# Redesigning a nanobody against an anti-sigma factor antagonist

The target is a bacterial anti-sigma factor antagonist.

Target sequence: MNFDVTEERGVILIILNGEMVGGPDATALSEKLHDLITDNKKKIMLDMSEVRWMNSSGLGILIGALNTIRKADGNLKLFGLTDKPRHLLKITQLDKVFDICQTKEEAIDQFV

Starting nanobody, numbered sequentially along its chain: QVQLQESGGGLVQAGGSLRLSCAASGTLFDRFLNGWYRQAPGKEREFVATILNGGGTLYADSVKGRFTISRDNAKNTVYLQMNSLKPEDTAVYYCAVFRLPTPRNSYWGQGTQVTVSS

Predicted structure:
């Protein structure tokens, strides 16, 4: 899994690509999130539209991201969930804990 | 195959504490997402807490600050320390283990009853 980072209307967009299965990708994303928090970038959305596969370690990446951002009093939104990640969030009921939007525009609009 | 056994439930007065345990057999805890869920009578099962292999935790808003999830890999056991219990916490508490992305996505214990009286 790799990711690209951009900013749109004051909100950080992180575009995830590939399979979310843990490993070095979790470390890289965690480090990027800490850098963003240090730079006072606390409005963050994850584009998951190109993530077709996720395992329990991948779900751990999302949990870790949420924890990091919440500790900084930030806000994390997910959008573009595909079938497999959406199913995993549903069966663990973490879909009730994550802030999930349908589109990028919806996510941006919900950031004040 | 994973078999889970919860223990530690019981009757406790509001404001009290209980510690739940979930012992697993036939599994390696370090490869699974572990969590606690609860179901009150007439309600859907709801998420309570989960713990990652690396020790990161996540809690439902209703229990945050009052409940603490932890694990002991050597004993293949996950714990839920429940403090400042409220009558609203009355439910059957289930331990769950998720091995994703396999076709069999979850393993559940039989549950342990927690009853909080006023």
């Amino acid at each position: 899994m790799n990711f690209d980072v951009t900013e749109e209307r004051g909100v950080i967009l992180i575009i995830l690509n590939g399979e979310m299965v843990g490993g070095p990708d979790a470390t890289a994303l965690s480090e990027k999130l800490h850098d963003l928090i240090t730079d006072n970038k606390k409005k963050i959305m994850l584009d998951m539209s190109e993530v077709r596969w996720m395992n329990s370690s991948g779900l751990g990446i999302l949990i870790g991201a949420l924890n990091t951002i919440r500790k900084a009093d930030g806000n994390l939104k997910l959008f573009g969930l595909t079938d497999k990640p959406r199913h995993l969030l549903k069966i663990t009921q973490l879909d009730k804990v994550f802030d999930i939007c349908q589109t990028k525009e919806e996510a941006i609009d919900q950031f004040v | 195959q994973v078999q889970l056994q919860e223990s530690g439930g019981g009757l406790v007065q509001a404001g009290g504490s209980l510690r739940l345990s979930c012992a697993a057999s036939g599994t390696l805890f370090d490869r699974f997402l572990n969590g606690w869920y609860r179901q009150a009578p007439g309600k859907e099962r709801e998420f309570v807490a989960t713990i990652l292999n690396g020790g990161g935790t996540l809690y439902a808003d209703s229990v945050k600050g009052r409940f603490t999830i932890s694990r002991d890999n050597a004993k293949n056991t996950v714990y839920l320390q429940m403090n400042s219990l409220k009558p609203e916490d009355t439910a059957v508490y289930y331990c769950a283990v998720f091995r994703l992305p396999t076709p069999r996505n979850s393993y559940w214990g039989q549950g342990t009853q927690v009853t909080v009286s006023s």

All structures and binding effects here are computed predictions, not measurements.

## The CDR loops and the target's helices

Problem: In the starting nanobody, our first template, L33 and F98 rest on target T92, L52 lies against target G60 and I63, and G56 grazes target N67. Characterise the effect of L33→Y/L52→I/G56→A/F98→R on binding.

Solution: Neutral: predicted binding is about the same, and the template stays. Y33 adds target L59, R98 hydrogen-bonds to the backbone of target I91, and I52 loses target I63, which A56 brushes. Gains and losses may cancel.

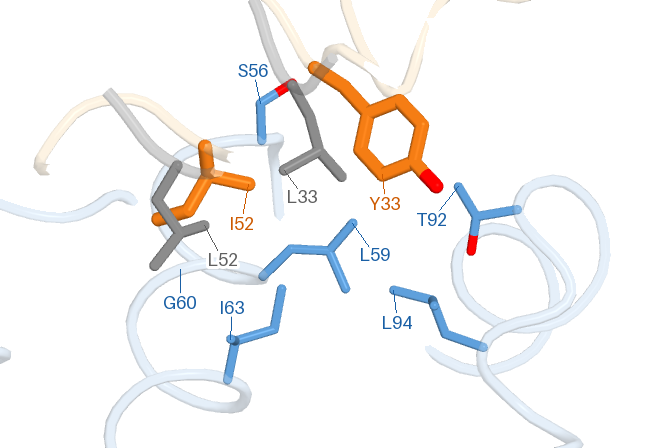
L33→Y and L52→I near target L59, G60, I63 and T92, with old side chains gray, new ones orange and target residues blue. Only one of the repeated predictions is pictured each time, with dashes for its possible hydrogen bonds; the text follows the consensus of the predictions, so the two can differ.

Problem: The binder's P101, in CDR3, sits against target W53 and N55. Would P101→G be a gain or a loss for binding?

Solution: Neither one, by prediction, so proline stays. Glycine only skims target W53, which suggests that the proline ring's contacts contribute little.

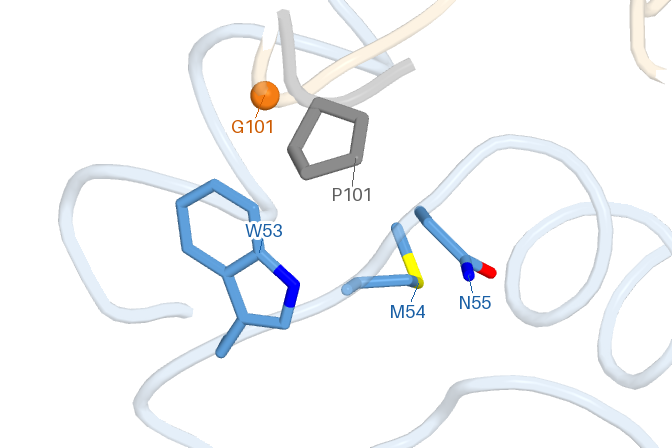
P101→G beside target W53, M54 and N55.

Problem: The binder's T57, in CDR2, hydrogen-bonds through its backbone to target N67. Which binds more tightly, the T57→V candidate or the template?

Solution: Neither; they look equivalent in the model, and threonine is kept. Valine makes the same backbone bond, so the threonine hydroxyl appears dispensable.

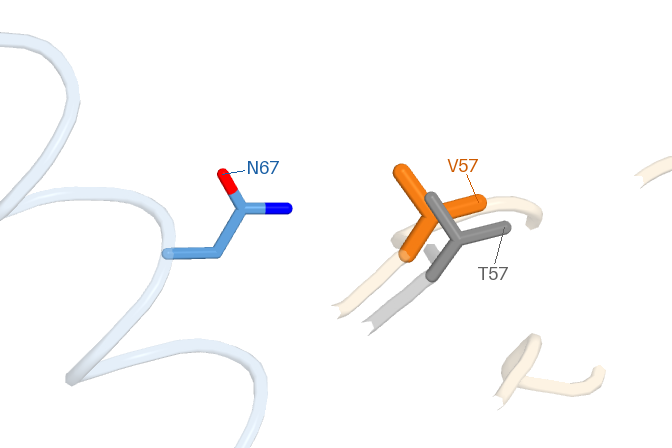
T57→V next to target N67.

Problem: The binder's L100, in CDR3, nestles against target N55, S56 and L88. Would L100→P make binding worse or better?

Solution: Worse, as modelled, so leucine remains. Proline retains target N55 and L88 but loses S56. Its shorter reach or constrained backbone probably fits this spot less well.

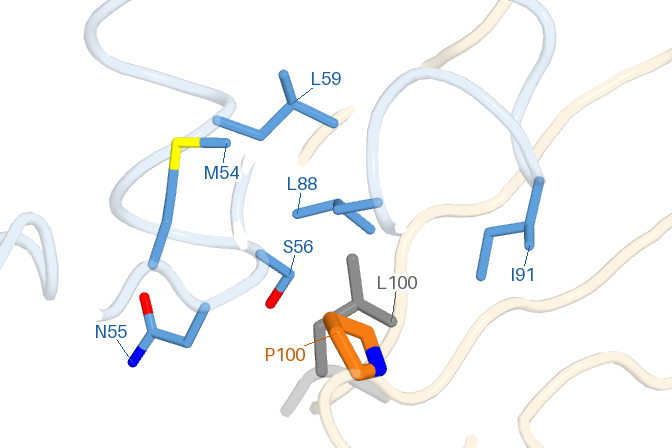
L100→P among target N55, S56, L88 and I91.

Problem: The binder's L33 touches target T92, T57 bonds to target N67, and L100 meets target N55, S56 and L88. Does L33→G/T57→S/L100→T make this a weaker binder?

Solution: Yes, it is predicted to be far weaker, and the template stands. The candidate cannot be placed reliably on the target, so its contacts are unknown. Losing both leucines plausibly removes needed hydrophobic surface, though no single replacement can be blamed.

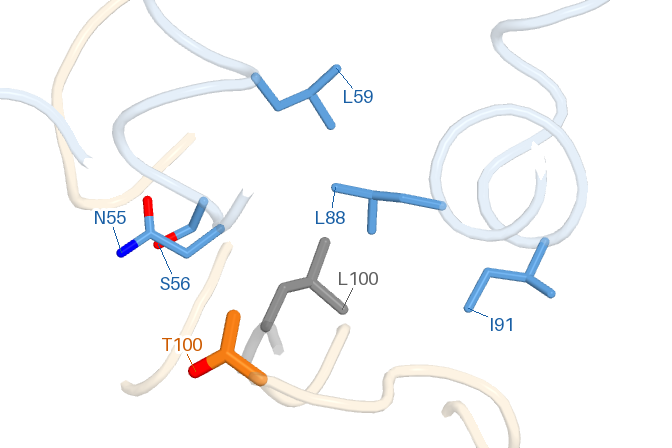
L100→T with target N55, S56, L59 and L88.

## The edges of the interface

Problem: The binder's L33, in CDR1, leans on target T92, while its N53 in CDR2 and R104 in CDR3 have no lasting partners. Characterise the effect of L33→M/N53→P/R104→Y.

Solution: Favourable: predicted binding improves, and this candidate becomes the template. M33 spans target L59 and T92, and P53 meets target S56. Y104 lies against target H87, L88 and I91 and hydrogen-bonds to the backbone of target M54. Framework E44 and D61 gain salt bridges to target K96 and R70 respectively, while backbone bonds to target Q93 disappear. A ring with a polar tip seems suited to the largely hydrophobic patch it covers, but the credit belongs to the replacements as a set.

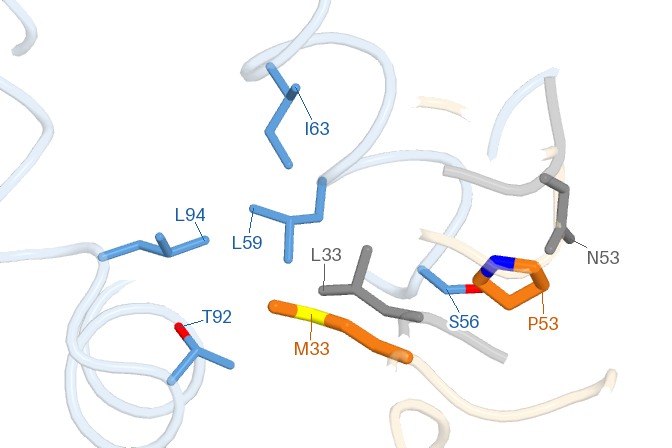
L33→M and N53→P near target S56, L59 and T92.

Problem: The binder's L58, in CDR2, now rests on target I63. Would L58→G be a gain or a loss?

Solution: Neither is predicted, and leucine stays. Glycine hardly reaches target I63, and the salt bridge to target K96 goes, but the framework's backbone bonds to target Q93 return. That adjustment may offset the missing side chain.

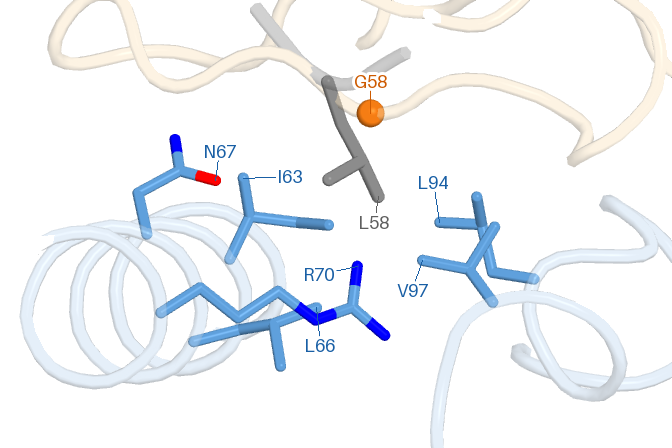
L58→G facing target I63, L66 and V97.

Problem: The binder's L58 touches target I63, F98 target I91 and T92, and T102 target W53, while Y104 engages target M54, H87, L88 and I91. Which binds more tightly, L58→Q/F98→S/T102→H/Y104→S or the template?

Solution: The template does, by a wide predicted margin, and it is retained. No dependable bound arrangement emerges for the candidate. Since position 58 tolerates even glycine, trading both aromatic rings for serine is a likelier cause, though unproven.

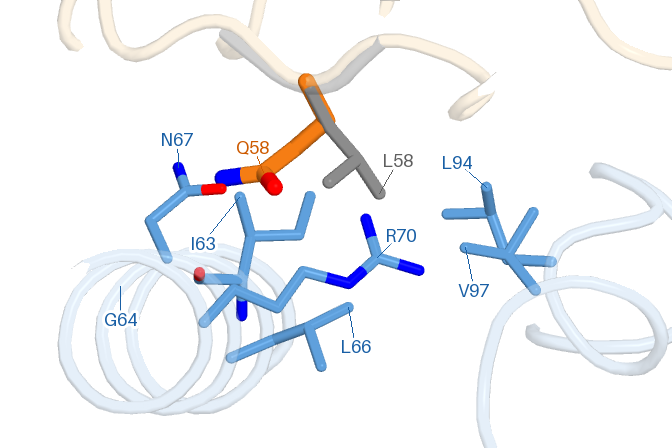
L58→Q, with the candidate laid onto the template's pose, near target I63, L66 and V97.

## CDR3 beside target W53

Problem: In this template, the binder's P101 has no consistent contact with the target. Would P101→D make binding worse or better?

Solution: Far better, according to the prediction, and D101 joins the template. Aspartate only brushes target W53 and N55, while the binder's Y104 gains contact with target W53. Glycine here is neutral in the earlier template, so the benefit probably comes from aspartate itself, perhaps its carboxylate near polar groups. The contacts alone do not explain so large a gain.

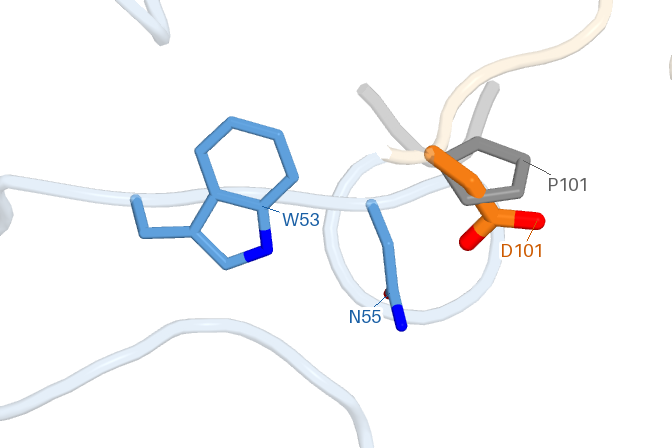
P101→D beside target W53 and N55.

Problem: The binder's Y104 now fits among target W53, K84, H87, L88 and I91 and bonds to the backbone of target M54. Does Y104→E weaken binding?

Solution: Yes, computed binding is much weaker, so tyrosine stays. Glutamate manages only a glancing touch on target H87. This lone replacement shows that the position matters, probably because a flexible, charged side chain cannot reproduce the ring's broad packing.

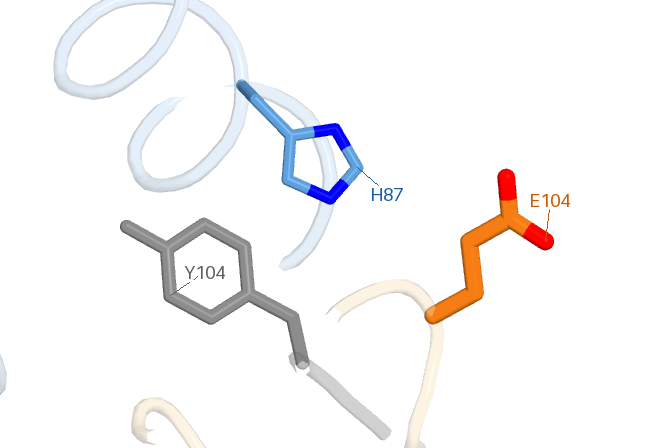
Y104→E near target H87, with the old binder laid onto the new pose.

Problem: The binder's T57 bonds to target N67, D101 grazes target W53 and N55, and Y104 fills its pocket between target W53 and I91. Characterise the effect of T57→S/D101→N/Y104→W.

Solution: Unfavourable: predicted binding suffers greatly, and the template holds. S57 keeps the backbone bond, and N101 skims target N55 and S56. W104 retains much of the packing but loses target I91 and the bond to target M54. The bulkier ring, the lost charge at 101, or both may be responsible.

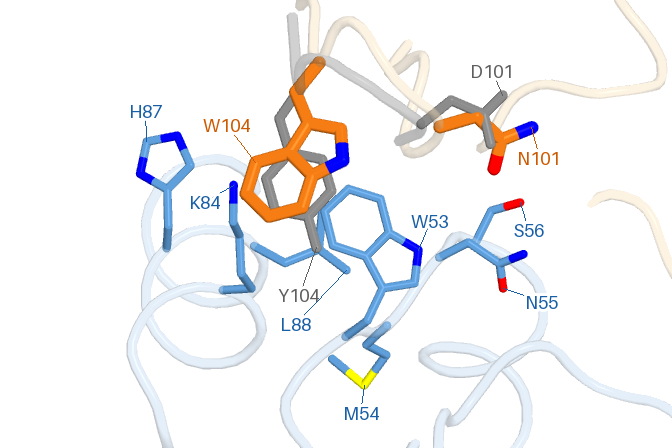
Y104→W and D101→N among target W53, M54, N55, H87 and L88.

## CDR2 and the tip of CDR3

Problem: The binder's T57 bonds to target N67, L58 touches target I63, and F98 covers target I91 and T92. Would T57→N/L58→Y/F98→Y be a gain or a loss?

Solution: A large predicted loss, so nothing carries forward. Yet N57 keeps its bond, Y58 spreads over target I63, L66, N67 and V97 and hydrogen-bonds to target R70, and Y98 bonds to the backbone of target I91. These contacts do not account for the result: touching more of the target need not help.

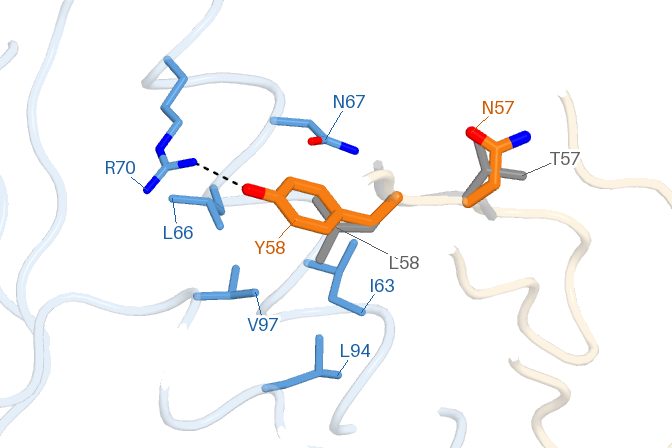
L58→Y and T57→N against target I63, L66, N67, R70 and V97.

Problem: The binder's T102 makes only slight contact with target W53. Which binds more tightly, T102→G or the template?

Solution: Neither; the predictions are about level, and the template is unchanged. Glycine touches target W53 just as lightly, suggesting that this side chain does little.

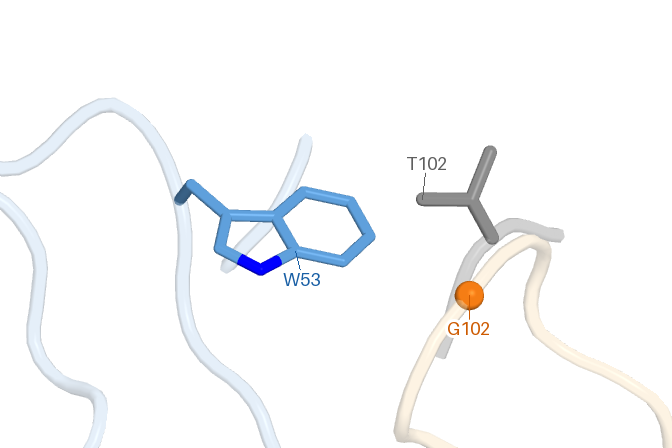
T102→G next to target W53.

Problem: The binder's F29, G56 and P103 lack regular target partners, and T102 grazes target W53. Would F29→L/G56→L/T102→G/P103→G make binding worse or better?

Solution: Better, as computed, and this candidate is the new template. L56 settles on target G60 and I63, G103 brushes target W53, and L29 and G102 make no persistent contact. The binder's D101 now hydrogen-bonds to target N55 and S56, while P53 leaves target S56. Leucine may cover the helix surface left open by the target's glycine, and a more flexible CDR3 may help D101 align, but neither effect is isolated.

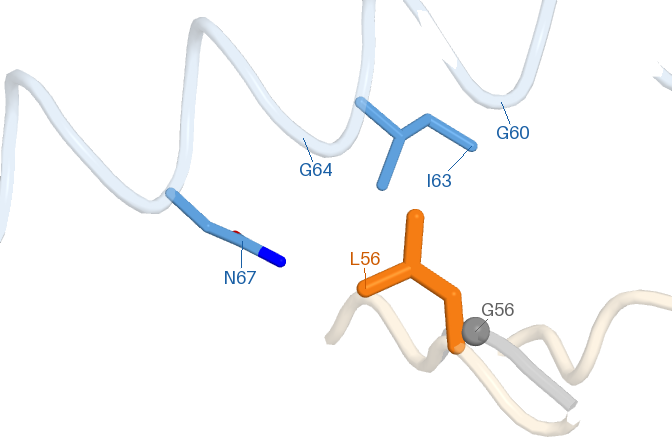
G56→L against target G60, I63, G64 and N67.

## The face around target L88, I91 and T92

Problem: The binder's T57 bonds to target N67, F98 rests on target T92, D101 bonds to target N55 and S56, and Y104 reaches target M54 from its pocket. Does T57→R/F98→Y/D101→E/Y104→F weaken binding?

Solution: Yes, the model makes it far weaker, and the candidate is dropped. R57 keeps its backbone bond and Y98 adds one to target I91, but E101 and F104 lose their predecessors' hydrogen bonds. Glutamate may be too long, and phenylalanine lacks the hydroxyl that presumably holds target M54.

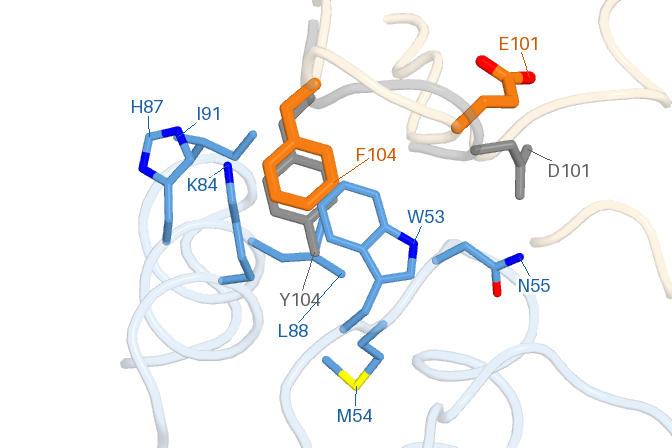
Y104→F and D101→E among target W53, M54, N55, H87 and I91.

Problem: The binder's L58 meets target I63, F98 meets target T92, and Y104 bonds to target M54 while lying on the helix around target L88. Characterise the effect of L58→M/F98→Y/Y104→F.

Solution: Unfavourable: expected binding falls sharply, so the template stays. M58 adds target L66 and V97, and Y98 again bonds to target I91. F104 loses target M54 and L88, and the unchanged D101 loses its hydrogen bonds. The tyrosine hydroxyl at 104 may steady the loop, although F98→Y also recurs in poor candidates and could share the blame.

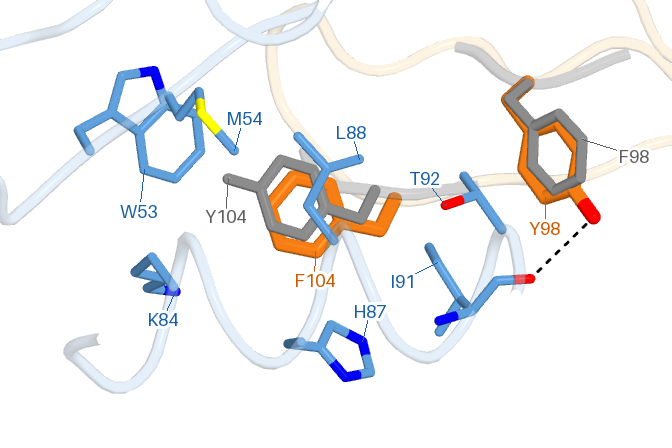
Y104→F and F98→Y near target M54, H87, I91 and T92.

Problem: The binder's M33 touches target L59 and T92, D101 bonds to target N55 and S56, G103 skims target W53, and Y104 occupies the pocket by target H87. Would M33→I/D101→H/G103→L/Y104→E be a gain or a loss?

Solution: A heavy loss in predicted binding, and none is adopted. I33 meets target S56 and T92, H101 and L103 find no stable partners, and E104 keeps only target H87. Y104→E is very damaging alone, so it could suffice to explain this.

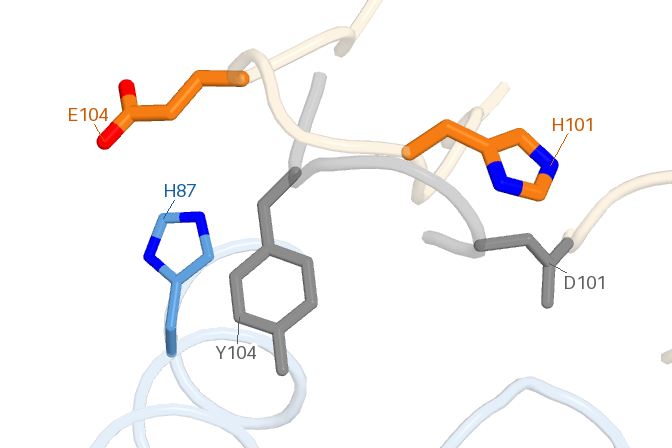
Y104→E and D101→H with target H87, the old binder laid onto the new pose.

Problem: The binder's L28 and D30 in CDR1, and R99 and N105 in CDR3, have no sustained target contact. Which binds more tightly, L28→I/D30→S/R99→D/N105→T or the template?

Solution: Neither; they are modelled as comparable, and the template is kept. The new residues likewise stay unengaged, which probably explains why even a charge reversal is tolerated. Elsewhere, L100 gains target T92 and D101 loses its bond to target N55.

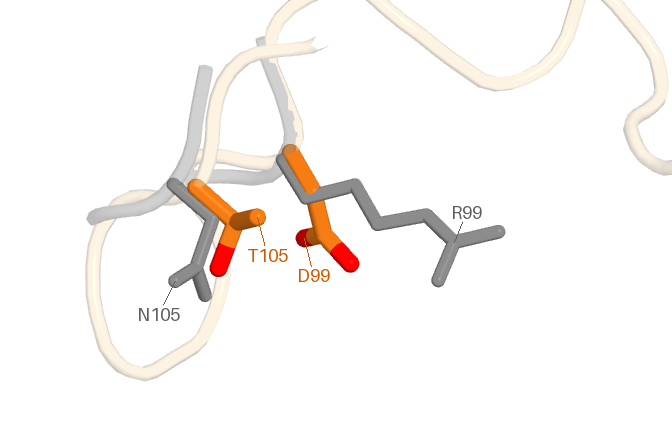
N105→T and R99→D, with no target residue close enough to be drawn.

Problem: The binder's F98 sits on target T92, L100 on target S56 and L88, and Y104 in its pocket, bonded to target M54. Would F98→Y/L100→F/Y104→H make binding worse or better?

Solution: Much worse, by prediction, leaving the template in place. Y98 bonds to the backbone of target I91, and F100 shifts toward target I91 and T92. H104 touches only target H87, and D101 loses its hydrogen bonds. A smaller, more polar ring at 104 and extra bulk at 100 may together unseat CDR3.

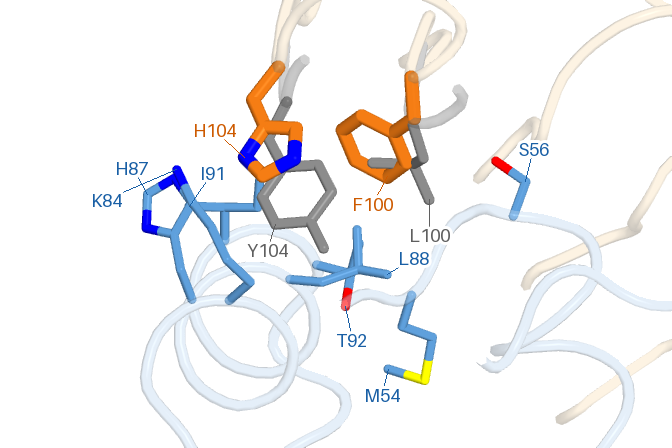
L100→F and Y104→H among target S56, H87, L88, I91 and T92.

## The whole interface

The best design carries F29→L/L33→M/N53→P/G56→L/P101→D/T102→G/P103→G/R104→Y. It is predicted to bind far better than the starting nanobody, with a confidently modelled interface.

Final sequence: QVQLQESGGGLVQAGGSLRLSCAASGTLLDRFMNGWYRQAPGKEREFVATILPGGLTLYADSVKGRFTISRDNAKNTVYLQMNSLKPEDTAVYYCAVFRLDGGYNSYWGQGTQVTVSS

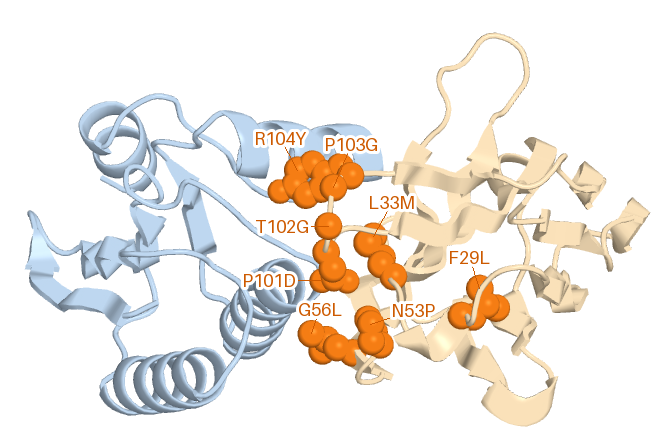
The final complex, with the target pale blue, the binder pale orange and side chains that differ from the start as orange spheres.

The predictions most clearly favour tyrosine at binder position 104 and aspartate at 101, each supported by a lone replacement. The tyrosine fits among target W53, K84, H87, L88 and I91 and bonds to the backbone of target M54. The short, acidic aspartate meets target N55 and S56, possibly helped by the neighbouring glycines.

Around these, the predictions favour hydrophobic side chains: L100 on target S56 and L88, F98 and M33 on target T92, and L52 and L56 on target I63. The framework completes the modelled surface, with Y37 on target T92 and Q93, F47 on target L94 and V97, and acidic E44 and D61 opposite target K96 and R70.

Binder positions 57, 58 and 102 each tolerate the lone replacement tried there. The predictions argue against proline at 100 and glutamate at 104. They also caution against seemingly mild changes, such as other rings at 104, asparagine or glutamate at 101, and tyrosine at 98, although these fare badly in combinations and are never tested alone.